Our starting design is an antibody Fv modelled against a bacterial ferrous iron transporter FeoA-like domain-containing protein, with a target loop held between its heavy and light chains.

The target sequence is: MPITDLTHMKSGESGIVTDLRGGHGMLRRLDALGIRYGARLTKVSGQFMRGPVIVRVGTMQVAIGFGMARHVFVEIERIRAPGIDK

The starting design is: VH: QVQLQQSGPRLVRPSQTLSLTCAISGDSIKNSVRTWSWIRQSPSRGLEWLGRTTFAPGADDDYAVSVKSRITVNPDTSRNQFTLQLNSVTPEDTALYYCARFEFPLKPDATLKAYWGQGTLVTVSS VL: QSALTQPASVSGSPGQSITISCTGTSSDIGKRHYVSWYQQHPDKAPKVLLYEDSKRASGVSSRFSGSKSGNTASLTISGLQAEDQADYHCSSDAGDEDVVFGGGTKLTVL

The two are predicted to dock like this:
Amino acid sequence: MPITDLTHMKSGESGIVTDLRGGHGMLRRLDALGIRYGARLTKVSGQFMRGPVIVRVGTMQVAIGFGMARHVFVEIERIRAPGIDK
Amino acid sequence: QVQLQQSGPRLVRPSQTLSLTCAISGDSIKNSVRTWSWIRQSPSRGLEWLGRTTFAPGADDDYAVSVKSRITVNPDTSRNQFTLQLNSVTPEDTALYYCARFEFPLKPDATLKAYWGQGTLVTVSS
Amino acid sequence: QSALTQPASVSGSPGQSITISCTGTSSDIGKRHYVSWYQQHPDKAPKVLLYEDSKRASGVSSRFSGSKSGNTASLTISGLQAEDQADYHCSSDAGDEDVVFGGGTKLTVL
Repeated sequence: MPITDLTHMKSGESGIVTDLRGGHGMLRRLDALGIRYGARLTKVSGQFMRGPVIVRVGTMQVAIGFGMARHVFVEIERIRAPGIDK
Repeated sequence: QVQLQQSGPRLVRPSQTLSLTCAISGDSIKNSVRTWSWIRQSPSRGLEWLGRTTFAPGADDDYAVSVKSRITVNPDTSRNQFTLQLNSVTPEDTALYYCARFEFPLKPDATLKAYWGQGTLVTVSS
Repeated sequence: QSALTQPASVSGSPGQSITISCTGTSSDIGKRHYVSWYQQHPDKAPKVLLYEDSKRASGVSSRFSGSKSGNTASLTISGLQAEDQADYHCSSDAGDEDVVFGGGTKLTVL
């Protein structure tokens, strides 16, 4: 299973947070959004022109700035039925 | 309807500061799923992304490496606008400058929306 | 800093399909970095066609499609129409570096 940061996830992929690389303030902000070790995330849309990353955490969609998203590492789950989501 | 209206000088002397304004109507600059960007275009260099500002949590302003030492993009929430400031300009900064607003989808079935200003041709010359 | 290579021009007839390539390196397109495509008519601002390699922006016809393999991304326009005559640009969303554009491709519809 590949490990990558949120900016390198493809839209529709899900993963489990395996590492958070940042100072205390950043880690606290991520935790307030539900982004902590072991959390399941789904990438809704990717960054465009270094814009935010949109992820789903539990039942909520949140926008995470590019700089913060680069510090969240996930182990990618195997992609379910590729291209069949229509 | 969202509109981006650009204003600013069309002629700037070398070594001076280029300042352009992009006024926003039909949207709020503070919206966290938007970015407020400057892009320029010239015959010799093509399209160049210059930088953007955003209110998304955990985002710093971000600038192109080639101009990073000279550029600032500033939001002005009270006037619902954002500006480009490019210091110490040279004739190589002559270009058509666009502001743009990109809206990121929050739902899986939504899509990216983009709005551009009308463009401002800035000439840097003595 | 990476340069993306596009053909200078391509042409096609109404109703045909054409493909425009955008070639980078293993450090941009080949490294899971997203590719975007833009259409630009004369004297107009660019319009985002595709983002995230193949997703259509709002209001973009399904005649526009994108793909990526290795270091090369492709924009395909099916059912070519006169209104498709324009310049087409690609860009790579270089997560750790800059945003870079290709040199552009002029599409002529004959």

Every structure and outcome here comes from prediction, and no affinity has been measured. Numbering runs sequentially along each chain, not by an antibody scheme. Binder residues are marked heavy or light, and all others belong to the target.

In that loop, Phe48 lies among heavy Phe102, heavy Leu112, light Tyr38 and light Tyr51. Met49 rests against heavy Trp49, and Arg50 forms a salt bridge with heavy Asp62. To one side, the heavy CDR2 backbone pairs with Gly65 and Met68. To the other, light CDR1 and CDR2 meet the stretch from His8 to Ser11.

We begin with light Asp96Ala, which is predicted to leave binding about the same. Aspartate and alanine alike only graze Arg50 and Arg70, so the negative charge seems to contribute little. The starting design remains our baseline, the best design so far.

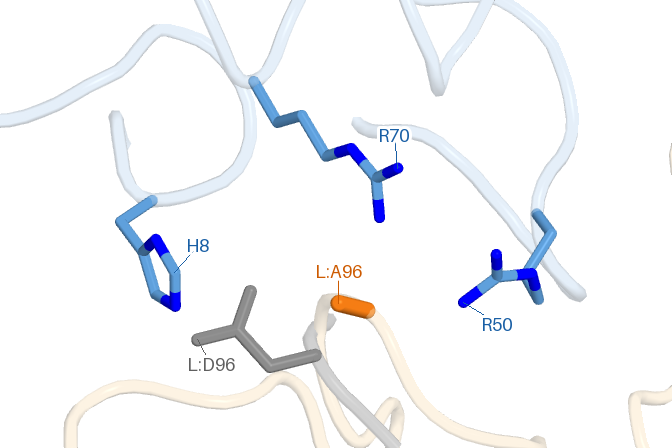
Light Asp96Ala near Arg50 and Arg70, with the old side chain gray, the new one orange and target residues blue. Each close-up shows one of several predicted models, with close polar atoms joined by dashes; a bond that most other predictions lack is treated as absent in the text.

Heavy Thr35Ile + heavy Gly58Ser + heavy Leu112Trp also makes no appreciable difference to predicted binding. Isoleucine rests on Gly51 and Pro52, which threonine hardly reached, and tryptophan takes over leucine's contact with Phe48. Serine's backbone bonds to Gly65 where glycine's bonded to Met68. Losses elsewhere, including heavy Pro57's bond to Gly65, may offset the added packing, and the baseline stands.

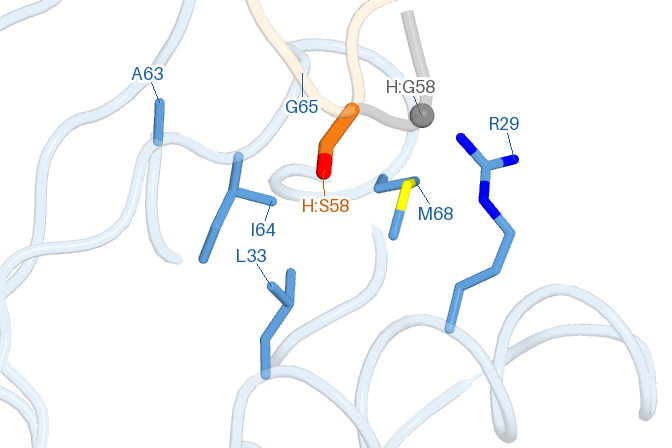
Heavy Gly58Ser beside target Gly65 and Met68.

With heavy Lys107Val + light His33Ser + light Glu97Val, predicted binding holds level, so nothing is carried forward. The lysine had little contact to lose. Serine gives up histidine's hold on His8 for a backbone hydrogen bond to Lys10, while light Val97 bonds to Arg50 through its backbone. This looks like an even exchange.

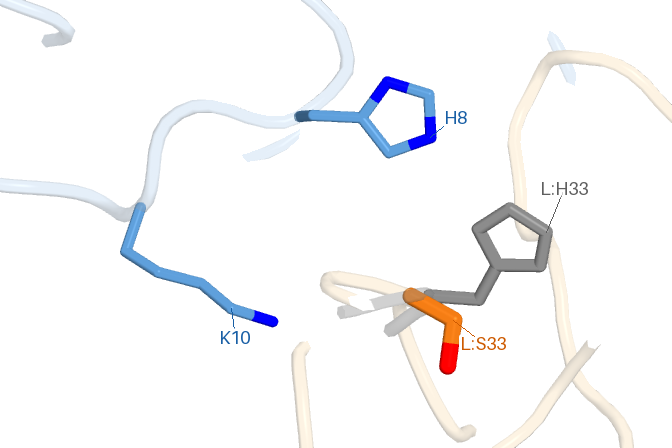
Light His33Ser with target His8 and Lys10.

Next, light Glu97Tyr + light Val99Gln is predicted neither to improve nor to impair binding. Tyrosine gains a backbone hydrogen bond to Arg50, while glutamine keeps valine's contact with Met49 but loses the one with Arg50. These changes may cancel, and we keep the baseline.

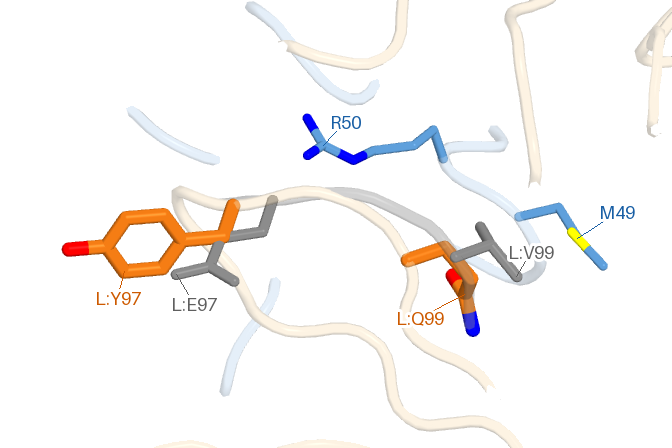
Light Glu97Tyr + light Val99Gln around target Met49 and Arg50.

Heavy Ser32Gly has little predicted effect on binding and is set aside. Serine only brushes Ala63, and glycine makes no lasting contact, as we might expect at the rim of an interface.

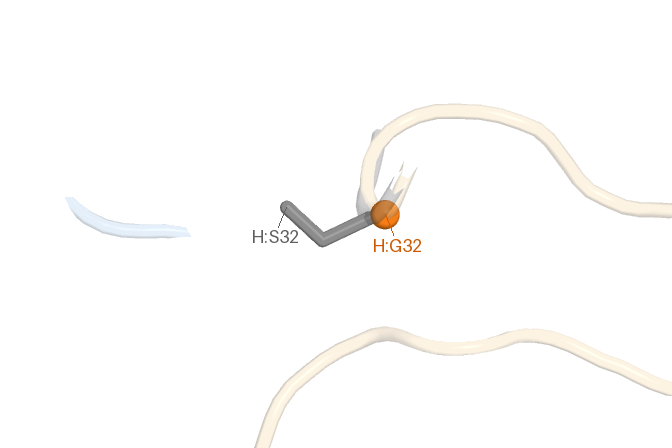
Heavy Ser32Gly, with no target residue near enough to draw.

Light Tyr34Phe is predicted to improve binding and becomes the baseline. Tyrosine hydrogen-bonds to the backbone of Met9 and Ser11 and lies against Lys10, Gly46 and Gln47. Without the hydroxyl, the ring settles against His8 and Lys10. Elsewhere, heavy Arg52 gains packing with Arg50, and heavy Phe104 shifts toward Ser45. A hydroxyl must shed water to enter an interface, so perhaps its bonds did not repay that cost, or held the ring in a less favorable place.

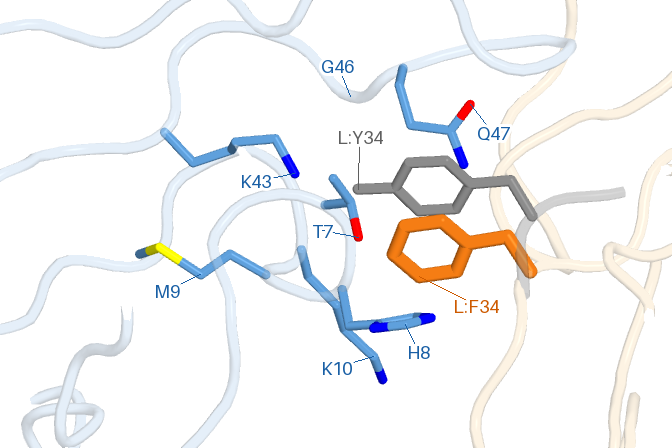
Light Tyr34Phe among target His8, Met9, Lys10 and Gln47.

Heavy Leu112Phe + light Glu52Gln is predicted to impair binding severely and is dropped. Phenylalanine contacts Phe48 as leucine did. Glutamine retains a hydrogen bond to Ser11 but loses glutamate's bond to that residue's backbone and its packing with Lys10 and Ser11. A charged carboxylate generally accepts hydrogen bonds more strongly than an amide, which casts suspicion on the light substitution, though this variant cannot separate the two.

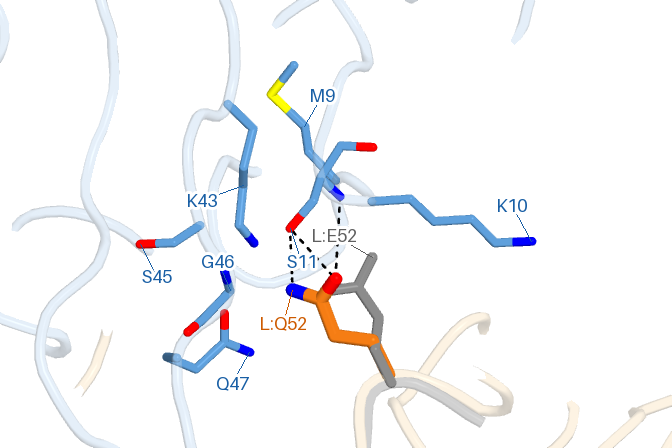
Light Glu52Gln facing target Lys10 and Ser11.

Predicted binding stays about level with heavy Val33Ala + heavy Arg34Val + heavy Phe104Leu, and the baseline is unchanged. The first two positions scarcely reach the target before or after. Leucine keeps phenylalanine's contacts with Ser45 and Gly46 and trades Phe48 for Gln47, suggesting that an aromatic ring is dispensable here.

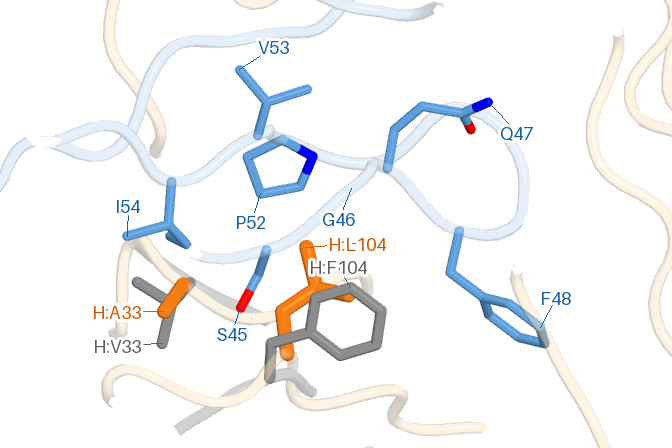
Heavy Val33Ala + heavy Phe104Leu near target Ser45, Gln47 and Pro52.

For heavy Arg34Trp + light Ser36Asp, the prediction is again essentially unchanged binding, and neither is kept. Tryptophan finds no steady partner despite its size. Aspartate reaches Phe48 more fully than serine did, but a carboxylate probably gains little from a hydrophobic ring.

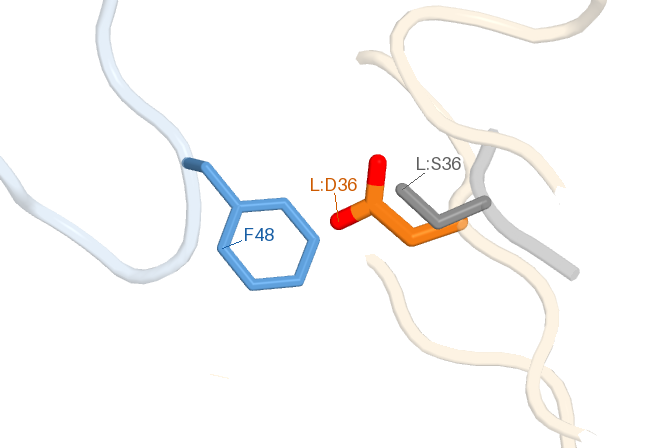
Light Ser36Asp next to target Phe48.

Light Glu52Phe is predicted to impair binding sharply, so glutamate stays. The ring lies along Ser45, Gly46 and Gln47, abandoning Lys10 and Ser11. Its side chain cannot replace the hydrogen bonds to Ser11, and the new packing apparently falls well short of compensating.

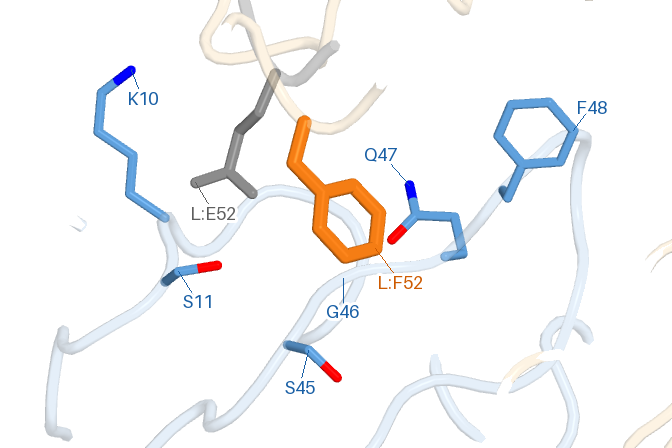
Light Glu52Phe with target Ser11, Ser45, Gly46 and Gln47.

Heavy Gly58Phe leaves predicted binding much as it was and is not adopted. The ring reaches Arg29, Leu33 and Met68 on the target's helices, but glycine's backbone bond to Met68 disappears, as does heavy Pro57's to Gly65. Added packing seems to come at the price of backbone pairing.

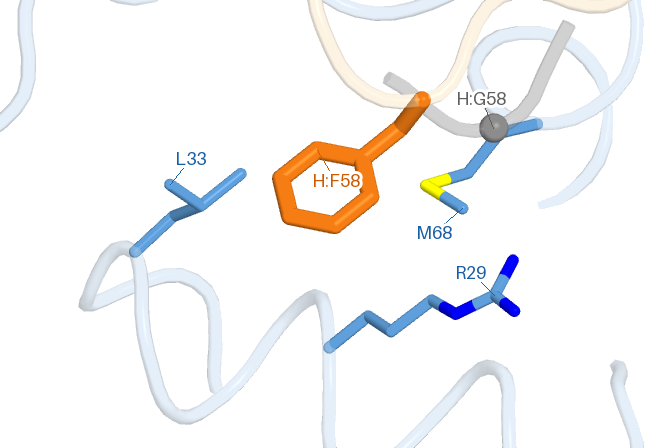
Heavy Gly58Phe against target Arg29, Leu33 and Met68.

Now take light Glu52Tyr, which is predicted to impair binding and is discarded. Like phenylalanine, tyrosine lies along Ser45 to Gln47, and it adds a hydrogen bond to the Gly46 backbone. All three replacements for this glutamate lose the bond to the Ser11 backbone, which plausibly contributes to their shared decline.

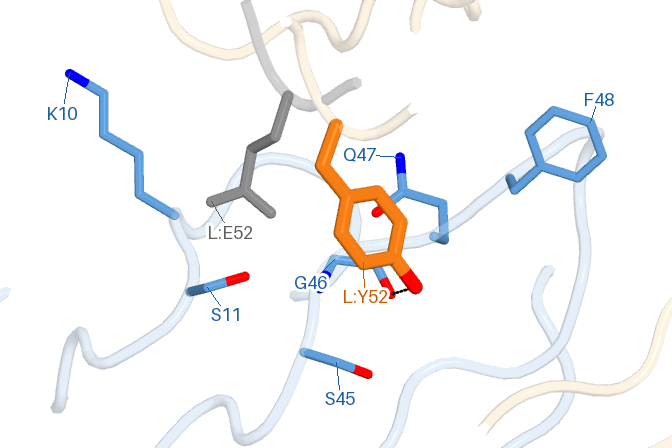
Light Glu52Tyr near target Ser11 and Gly46.

Together, heavy Phe104Met + heavy Pro108Leu + light Asp98Gly are predicted to improve binding, giving us a new baseline. Methionine preserves contact with Ser45 and Phe48. Leucine reaches Ser11, Gly12 and Val44, where proline had no steady partner. Light position 98 remains marginal to Arg50, but nearby light Asp93 gains a salt bridge to it. The new packing and the salt bridge are both plausible causes, and no single substitution can claim the credit.

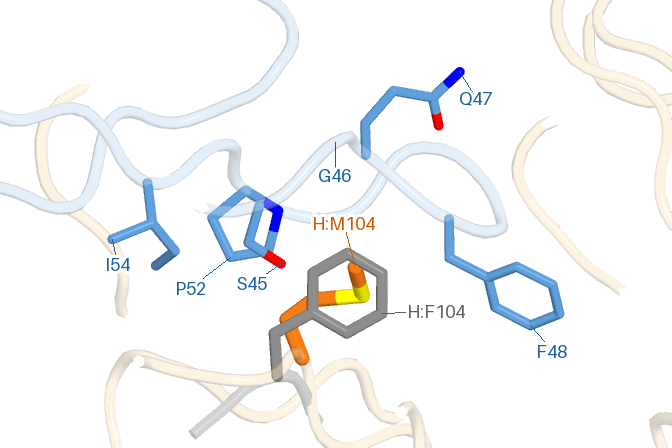
Heavy Phe104Met alongside target Ser45, Gly46 and Phe48.

Heavy Thr35Val + heavy Met104His + light His33Asn brings no clear change in predicted binding, so that baseline holds. Valine loosens threonine's contact with Gly51, and asparagine loses the hydrogen bond to His8. Heavy His104 leaves Ser45 and Phe48 for Gly46, Gly51 and Pro52, and its bond to the Pro52 backbone may help balance those losses.

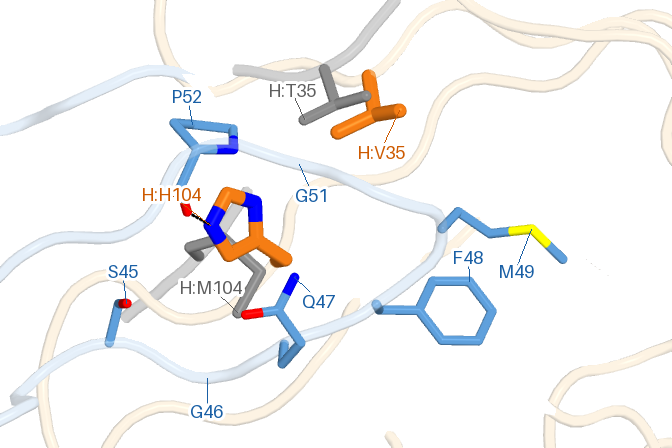
Heavy Thr35Val + heavy Met104His around target Gly46, Gly51 and Pro52.

Light Arg32Gly + light His33Asn is predicted to improve binding, and we keep it. Glycine gives up arginine's salt bridge with Glu13 and its bond to the His8 backbone. Asparagine hydrogen-bonds to His8 this time, though without histidine's packing. Contacts are mostly lost, so they do not explain the gain.

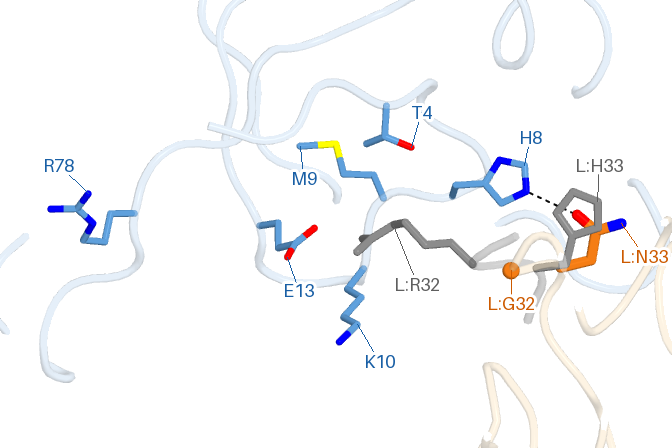
Light Arg32Gly + light His33Asn near target His8 and Glu13.

The best design therefore carries heavy Phe104Met + heavy Pro108Leu + light Arg32Gly + light His33Asn + light Tyr34Phe + light Asp98Gly. It is predicted to bind far better than the start, with a confidently modelled interface.

Its sequence is: VH: QVQLQQSGPRLVRPSQTLSLTCAISGDSIKNSVRTWSWIRQSPSRGLEWLGRTTFAPGADDDYAVSVKSRITVNPDTSRNQFTLQLNSVTPEDTALYYCARFEMPLKLDATLKAYWGQGTLVTVSS VL: QSALTQPASVSGSPGQSITISCTGTSSDIGKGNFVSWYQQHPDKAPKVLLYEDSKRASGVSSRFSGSKSGNTASLTISGLQAEDQADYHCSSDAGDEGVVFGGGTKLTVL

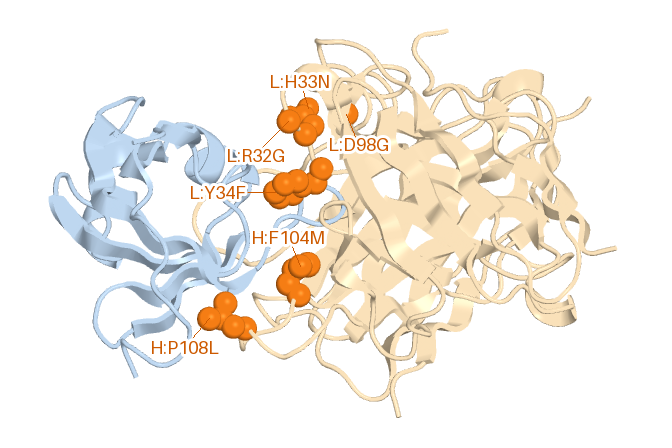
The final complex, with the target pale blue, the binder pale orange and the substituted side chains as orange spheres.

So what does this target want? The predictions favor an aromatic and aliphatic pocket around Phe48 and Met49, built from heavy Trp49, heavy Phe102, heavy Leu112, light Tyr38 and light Tyr51, with acidic partners for Arg50 at heavy 62 and light 93. Their clearest preference is glutamate at light 52, hydrogen-bonded to Ser11, and they favor phenylalanine over tyrosine at light 34.

Other preferences emerge only in combination: methionine at heavy 104 and leucine at heavy 108 along the Val44 and Ser45 strand, together with glycine at light 98, and glycine plus asparagine at light 32 and 33 beside His8. The predictions argue against aromatic rings at light 52 and cast doubt on glutamine there. They also show no reward for extra bulk that finds no partner or displaces backbone hydrogen bonds.